Q: The TscA-family type II toxin-antitoxin antitoxin of Mammaliicoccus lentus presents a site where greasy and aromatic side chains lie among many carboxylates. How can a 79-residue minibinder cover the former while accommodating the latter?

Target: MDKHLKMKVSRVTEHLDKVVTNIEDCRTHYNIVTELGVTTEQYLEKVIQYISTSLRNVYFELEHESDDYQVINEVLKVLGTSLENKKESYQVTVLDVDGQHDEIESREQFLCGILEWAFNYIIENIDLEDYTECTS

Starting binder: MKKSKRVILMVRAATRMYNELKAKGRISKELEEKFLEAMRLYEEEGPSSEEVKEVFKELIPELWFYMGGGSKEFQEILA

The predicted pose of the binder on its target:
Amino acid sequence: MDKHLKMKVSRVTEHLDKVVTNIEDCRTHYNIVTELGVTTEQYLEKVIQYISTSLRNVYFELEHESDDYQVINEVLKVLGTSLENKKESYQVTVLDVDGQHDEIESREQFLCGILEWAFNYIIENIDLEDYTECTS
Amino acid sequence: MKKSKRVILMVRAATRMYNELKAKGRISKELEEKFLEAMRLYEEEGPSSEEVKEVFKELIPELWFYMGGGSKEFQEILA
């Protein structure tokens, strides 16, 4: 992957990290700046749309047979499907110390999981742009 | 000095998942020990260490497994 594409993916990944770590702070700031008053669910959908657009710009510049292309393609597919698969609740299997059981998640929780998955998947599979921090 | 942004983000991801699992009482003793050992290594060697990178690359999917893997719809998307 070219350096400028790695920088774009790094920026997307940092945005994902910020959102999944500080959802309500990020939503509050978004609502102040835009004056739209979106809910958390609506905010997360806006983030998914933004991330998808940013990754699509990288996707169209990558070689189709590359590992990075395949990783970005998978993320885009999952993000797109998450927007289309709109339900009030989702069944999730959770594992605790005593075993597995099913729980019900809201769409807000579902979208948080999608973003957290996308963040994890990118950092597991893409060699992000290294940077010279600071000290020298 | 070159710093690995990937490693820094991996450590942040693992820490976020660990804190959530621990708060919910959903972390095994084995996985907790793995996380704590990984953090000691990170504190000692920093984000430029290949050992830190490899340890956290293995740890992240283990933590994600305990996070539940998402809804049925999410799992179908990933299938």
């Amino acid at each position: 992957m070219d350096k400028h594409l790695k920088m774009k993916v790094s920026r997307v990944t940092e945005h994902l990290d910020k959102v999944v770590t500080n959802i309500e702070d990020c939503r509050t700031h978004y609502n102040i700046v835009t004056e739209l008053g979106v809910t958390t669910e609506q905010y997360l959908e806006k983030v998914i749309q933004y991330i998808s657009t940013s990754l699509r710009n990288v996707y169209f510049e990558l070689e189709h047979e590359s590992d990075d292309y395949q990783v970005i393609n998978e993320v885009l597919k999952v993000l797109g499907t998450s927007l289309e698969n709109k339900k009030e609740s989702y069944q999730v299997t959770v594992l605790d110390v005593d075993g597995q059981h099913d729980e019900i998640e809201s769409r807000e929780q579902f979208l948080c999981g999608i973003l957290e998955w996308a963040f994890n998947y990118i950092i597991e599979n893409i060699d992000l742009e290294d940077y010279t921090e600071c000290t020298s | 000095m070159k710093k690995s942004k990937r490693v820094i983000l991996m450590v942040r991801a693992a820490t976020r998942m660990y804190n959530e699992l621990k708060a919910k009482g959903r972390i095994s003793k084995e996985l907790e020990e793995k996380f704590l050992e990984a953090m000691r290594l990170y504190e000692e060697e920093g984000p430029s260490s290949e050992e830190v990178k490899e340890v956290f690359k293995e740890l992240i999917p283990e933590l994600w497994f305990y996070m539940g893997g998402g809804s049925k719809e999410f799992q179908e998307i990933l299938a």

A: Each variant is compared with the incumbent, the best design so far. All structures and binding outcomes here are computed, not measured. Numbered positions are the binder's; names such as E14 are the target's residues.

Q: How do K to L at position 5, R to K at 6 and L to Y at 9 look for binding? The lysine pairs with E14, the arginine hydrogen-bonds to the backbone of I123, E124 and I126, and the leucine touches T13, D17, F119 and I123.

A: Poor; predicted binding deteriorates, so the starting design stays. No reliable pose emerges, and blame can't be apportioned.

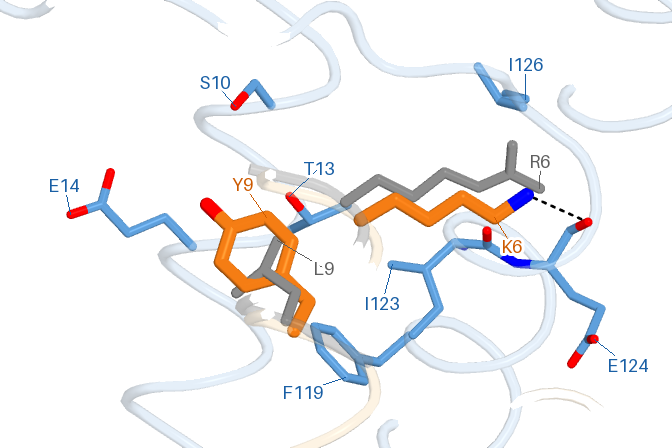
L to Y at 9 and R to K at 6 near target F119, I123 and E124, with old side chains gray, new ones orange and target residues blue. Dashes in these pictures mark polar contacts in a single prediction; a bond that most other predictions lack is treated as absent in the text.

Q: Would binding be better or worse after L to K at position 9, R to Y at 26 and I to H at 60? Position 9 lies against F119 and I123, 26 against V94 and D96, and 60 against N120, I123 and E124.

A: Far worse, the prediction says, with no dependable pose. Putting two polar side chains beside greasy I123 may be costly.

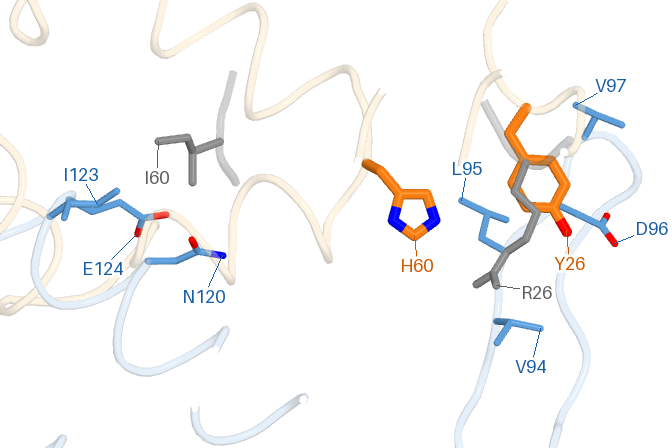
R to Y at 26 and I to H at 60, overlaid on the earlier pose, with target V94, D96, N120 and I123.

Q: Should F to L at position 74 be avoided? The ring rests on F110, I114 and W117.

A: No, it boosts predicted binding and becomes the incumbent. Leucine keeps I114 and W117, perhaps fitting more comfortably. Elsewhere, position 6 gains a salt bridge with D127 and position 16 loses one with E116.

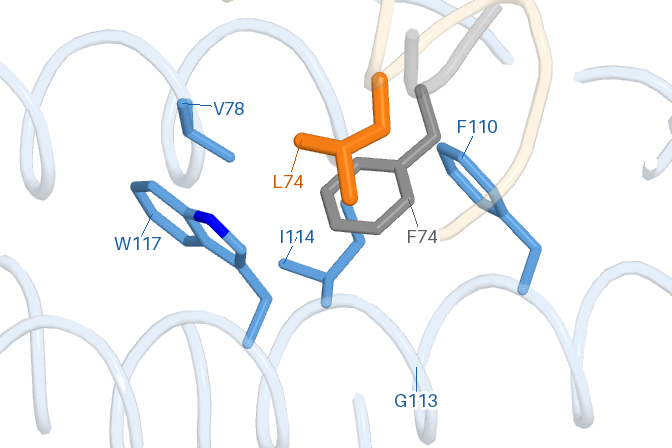
F to L at 74 with target F110, I114 and W117.

Q: Do K to L at position 3, K to V at 57 and I to T at 77 weaken binding? Position 3 holds Y131's backbone and pairs with E133, 57 grazes E124, and 77 sits on V78 and T81.

A: Yes, greatly in the model, which finds no trustworthy pose. Losing a charge pair and some nonpolar cover could both matter.

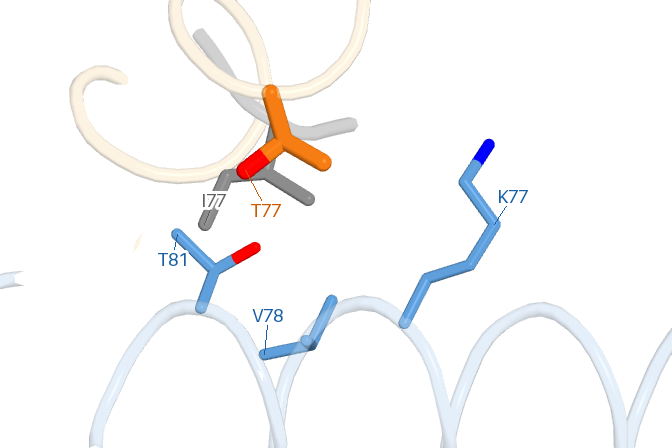
I to T at 77 with target K77, V78 and T81.

Q: Should I expect R to K at position 6, alone, to leave binding intact or change it? Arginine bonds to three backbone sites and pairs with D127.

A: Expect a change for the worse. Lysine retains only the bonds to I123 and I126, suggesting that positive charge alone cannot replace arginine's broad hydrogen-bonding head.

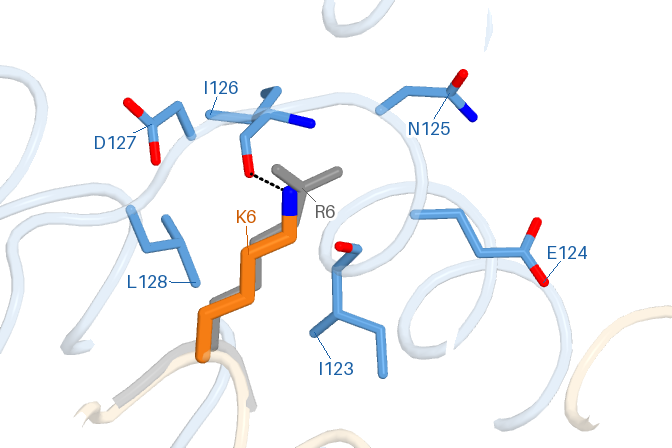
R to K at 6 with target I123, E124, I126 and D127.

Q: True or false: E to G at position 73 strengthens binding. The glutamate pairs with K87 and leans on Y90.

A: False; predicted binding gets weaker. Glycine only brushes Y90, Q91 and F110, although position 76 takes over the K87 pairing. Lost packing and a floppier helix are plausible causes.

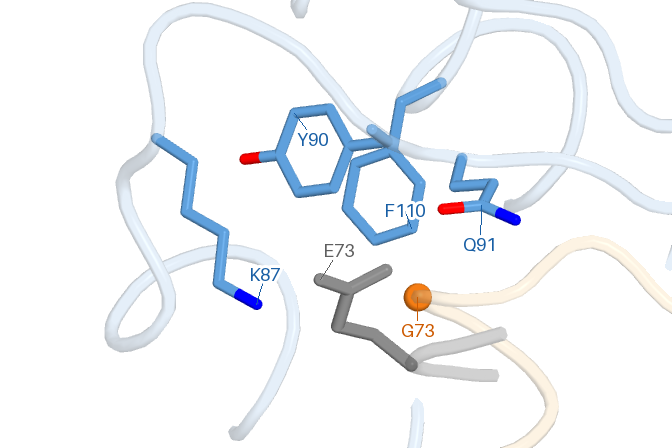
E to G at 73 with target K87, Y90 and F110.

Q: How do K to E at position 5, R to Q at 6, W to F at 64 and L to R at 78 look? Position 5 pairs with E14, 6 grips the backbone around I126, 64 covers G113, E116 and W117, and 78 touches E74 and W117.

A: Promising: modelled binding improves, and all four carry forward. Position 5 loses steady contact, glutamine bonds to the backbone of I123, I126 and L128, and phenylalanine keeps E116 and W117. Arginine adds a salt bridge with E74 while still touching W117. That may help, but no mutation is isolated.

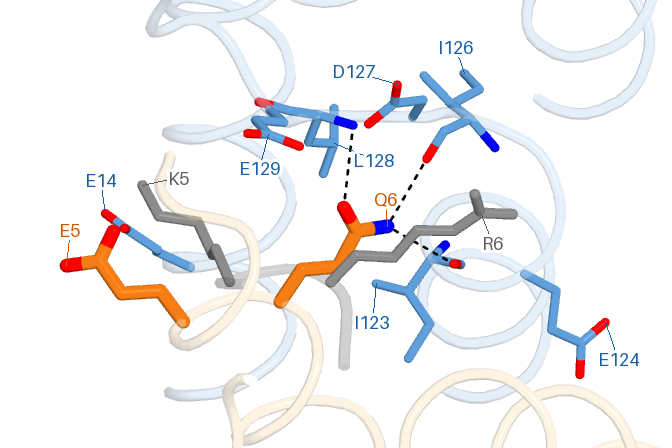
R to Q at 6 and K to E at 5 with target E14, I123, I126 and L128.

Q: Better or worse after A to E at position 13, P to V at 61 and K to L at 72? Alanine touches F119, proline touches E124, and lysine has no lasting contact.

A: Much worse, apparently; the prediction yields no convincing pose. A carboxylate pressed against F119 is one suspect.

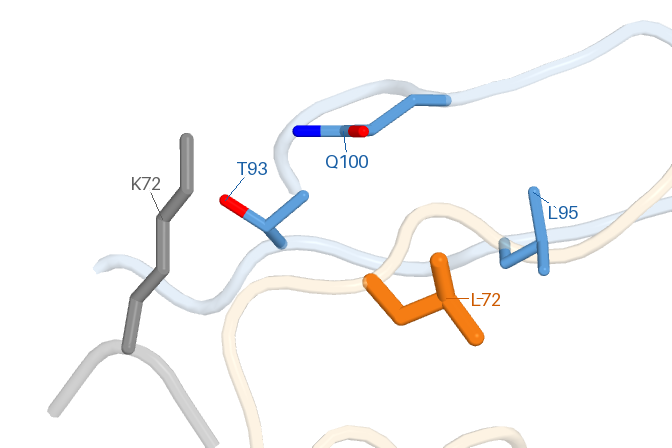
K to L at 72, overlaid on the earlier pose, with target T93, L95 and Q100.

Q: Should R to N at position 16, Y to M at 66 and G to L at 68 be avoided? Arginine binds D17 and T21, tyrosine rests on L95, and glycine skims T93.

A: Together, yes: predicted binding drops sharply and the pose becomes uncertain. Asparagine cannot replace the D17 salt bridge, which may contribute.

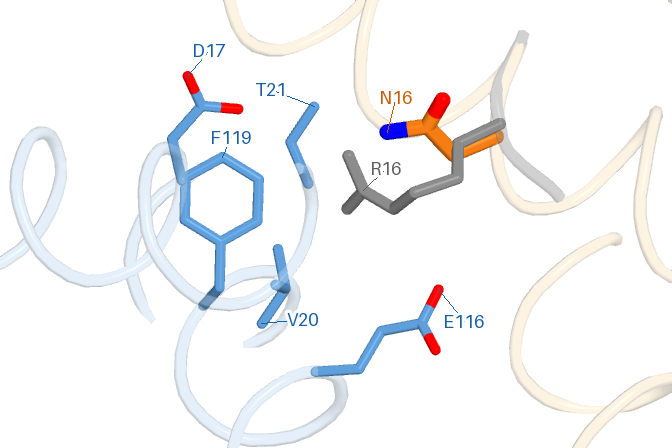
R to N at 16, overlaid on the earlier pose, with target D17, V20 and T21.

Q: Do E to K at position 5, M to K at 67 and G to R at 68 weaken binding? Position 5 has no stable partner, and the others only graze E116 and T93, respectively.

A: No, they greatly strengthen it in the model, giving a new incumbent. Position 5 regains E14. Positions 67 and 68 each pair with both E24 and E116, and the arginine also lies on C112 and G113. Matching these acids probably explains the shared gain.

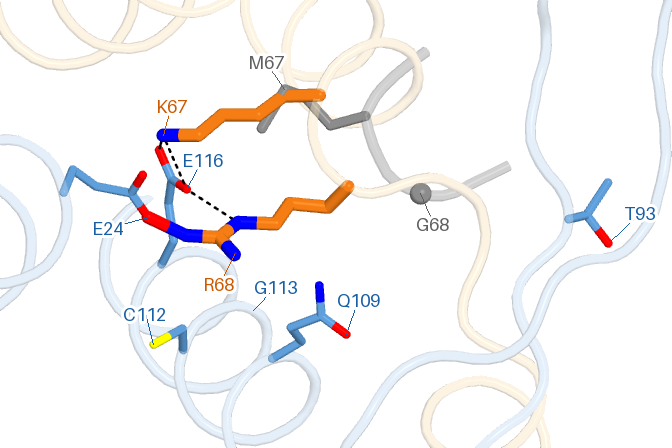
G to R at 68 and M to K at 67 with target E24, C112, G113 and E116.

Q: Should I expect intact or changed binding from S to K at position 4, Q to R at 6, R to K at 68 and I to Q at 77? Position 4 brushes D130, 6 bonds to I123 and I126, 68 pairs with E24 and E116, and 77 covers V78 and T81.

A: Expect it to be far worse. Position 4 finds no partner and 6 recovers D127, while 68 trades its two acids for E105 and 77 leaves V78 for T81 and S82. Those last two shifts are the likelier costs.

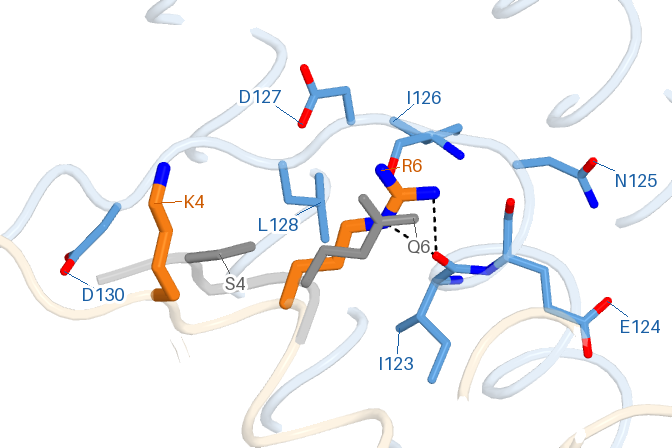
Q to R at 6 and S to K at 4 with target I123, I126, D127 and D130.

Q: True or false: G to V at position 70 strengthens binding. Glycine makes a backbone hydrogen bond with T93.

A: False; predicted binding is essentially unchanged, and the incumbent stays. Valine makes the same bond, which presumably depends little on the side chain.

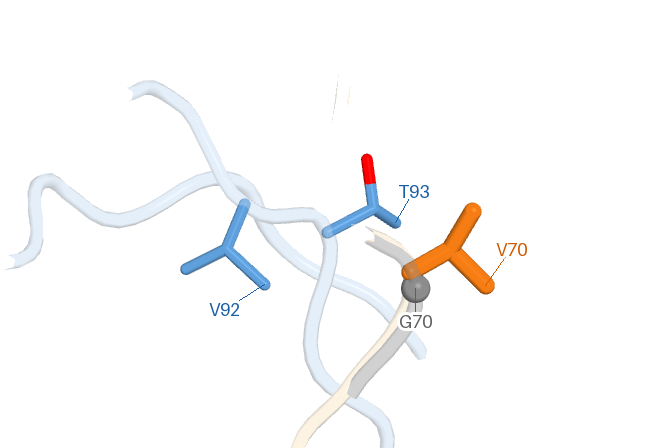
G to V at 70 with target V92 and T93.

Q: How do L to F at position 9, K to R at 67 and G to A at 70 look? Leucine touches D17, F119 and I123, lysine pairs with E24 and E116, and glycine bonds to T93.

A: Unremarkable, with modelled binding about level, so none is kept. Phenylalanine holds F119 and I123 and reaches T13 and L128, arginine keeps only E116, and the T93 bond persists. Gains and losses may cancel.

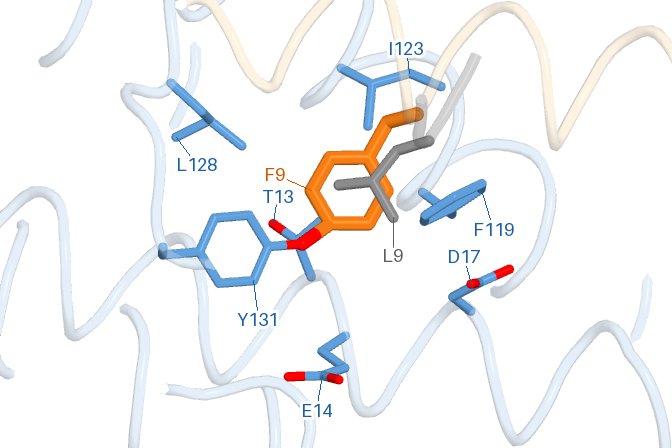
L to F at 9 with target T13, F119, I123 and L128.

Q: Better or worse after L to K at position 9, I to M at 60 and K to P at 72? Position 9 covers F119 and I123, 60 touches N120 and E124, and 72 now bonds to Q91's backbone and pairs with D102.

A: Far worse, as predicted, and the pose shifts. Lysine pairs with E14 and D17, but positions 5 and 16 lose those partners. Methionine adds I123, while proline leaves Q91 for I114 and W117. Competition for the acids and proline's missing backbone NH may both hurt.

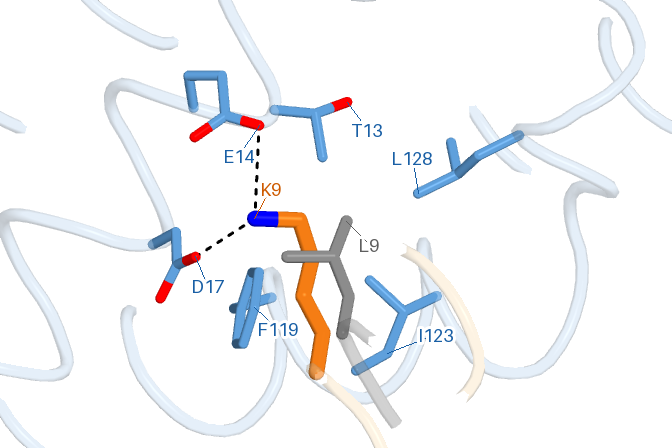
L to K at 9 with target E14, D17, F119 and I123.

Q: Should A to S at position 13, E to K at 58 and G to V at 70 be avoided? Alanine touches F119, glutamate has no steady partner, and glycine bonds to T93.

A: No, they boost computed binding and join the incumbent. Serine keeps F119 and adds a hydrogen bond to N120. Lysine remains unpartnered, though its charge may suit this acidic target. Valine keeps the T93 bond and was neutral alone, pointing toward the other two.

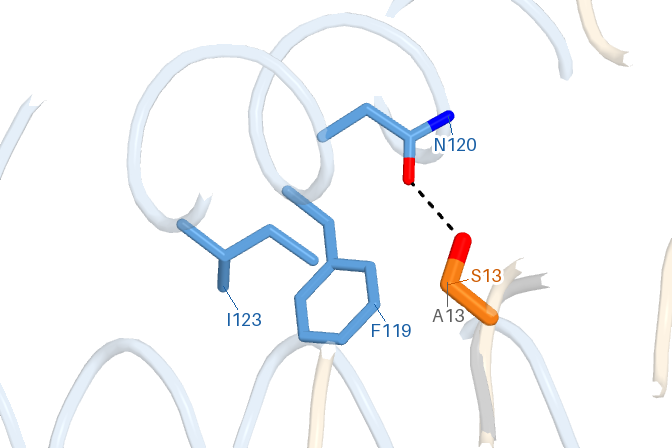
A to S at 13 with target F119, N120 and I123.

Q: Do K to L at position 5, F to W at 64 and V to G at 70 weaken binding? Lysine pairs with E14, phenylalanine covers E116 and W117, and valine bonds to T93.

A: Yes, in the prediction. Leucine touches S10, E14, L128, E129 and Y131 but cannot form a salt bridge. Tryptophan adds G113 as position 68 loses C112, and the T93 bond survives. Lost charge pairing or crowding could be responsible.

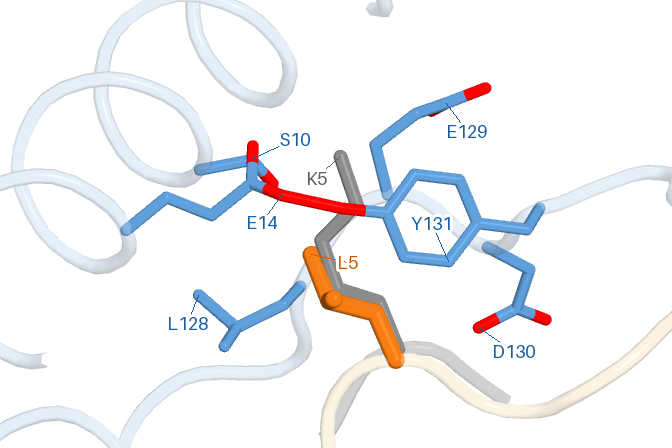
K to L at 5 with target E14, L128 and Y131.

Q: Which design comes out best?

A: The incumbent that gained serine at 13, lysine at 58 and valine at 70. It has a confidently modelled interface and is predicted to bind far better than the start.

Final binder: MKKSKQVILMVRSATRMYNELKAKGRISKELEEKFLEAMRLYEEEGPSSEEVKEVFKKLIPELFFYKRGVSKELQEIRA

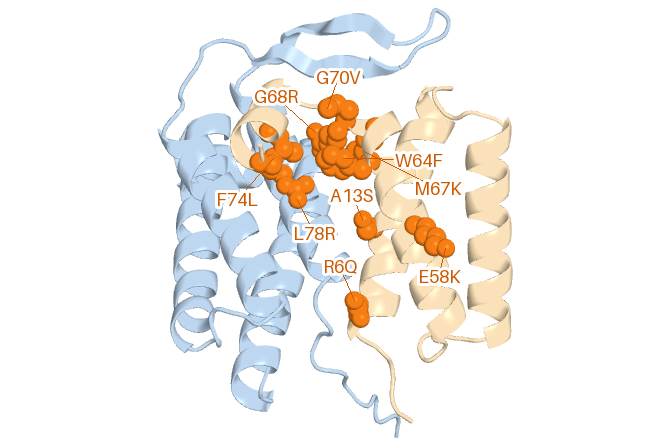
The whole final complex, with the target pale blue, the binder pale orange and side chains differing from the start as orange spheres.

Q: What does this target want from a binder?

A: The predictions favor nonpolar contacts bordered by matched charges. Leucine or phenylalanine at 9 covers F119 and I123, while phenylalanine at 64 and leucine at 74 meet W117, and isoleucine at 77 covers V78. Small serine at 13 reaches N120.

Around these, they favor positive side chains: position 5 for E14, 16 for D17, 67 and 68 for E24 and E116, and 78 for E74. Glutamate at 73 answers K87. Glutamine or arginine at 6 bonds to the backbone near I126, and the binder's backbone at 3, 70 and 72 meets Y131, T93 and Q91.

They disfavor lysine replacing arginine at 6, and glycine at 73. Charges at 9 or 13, polar residues at 77, lysine at 68 and proline at 72 also look risky, though that evidence comes only from combined mutations.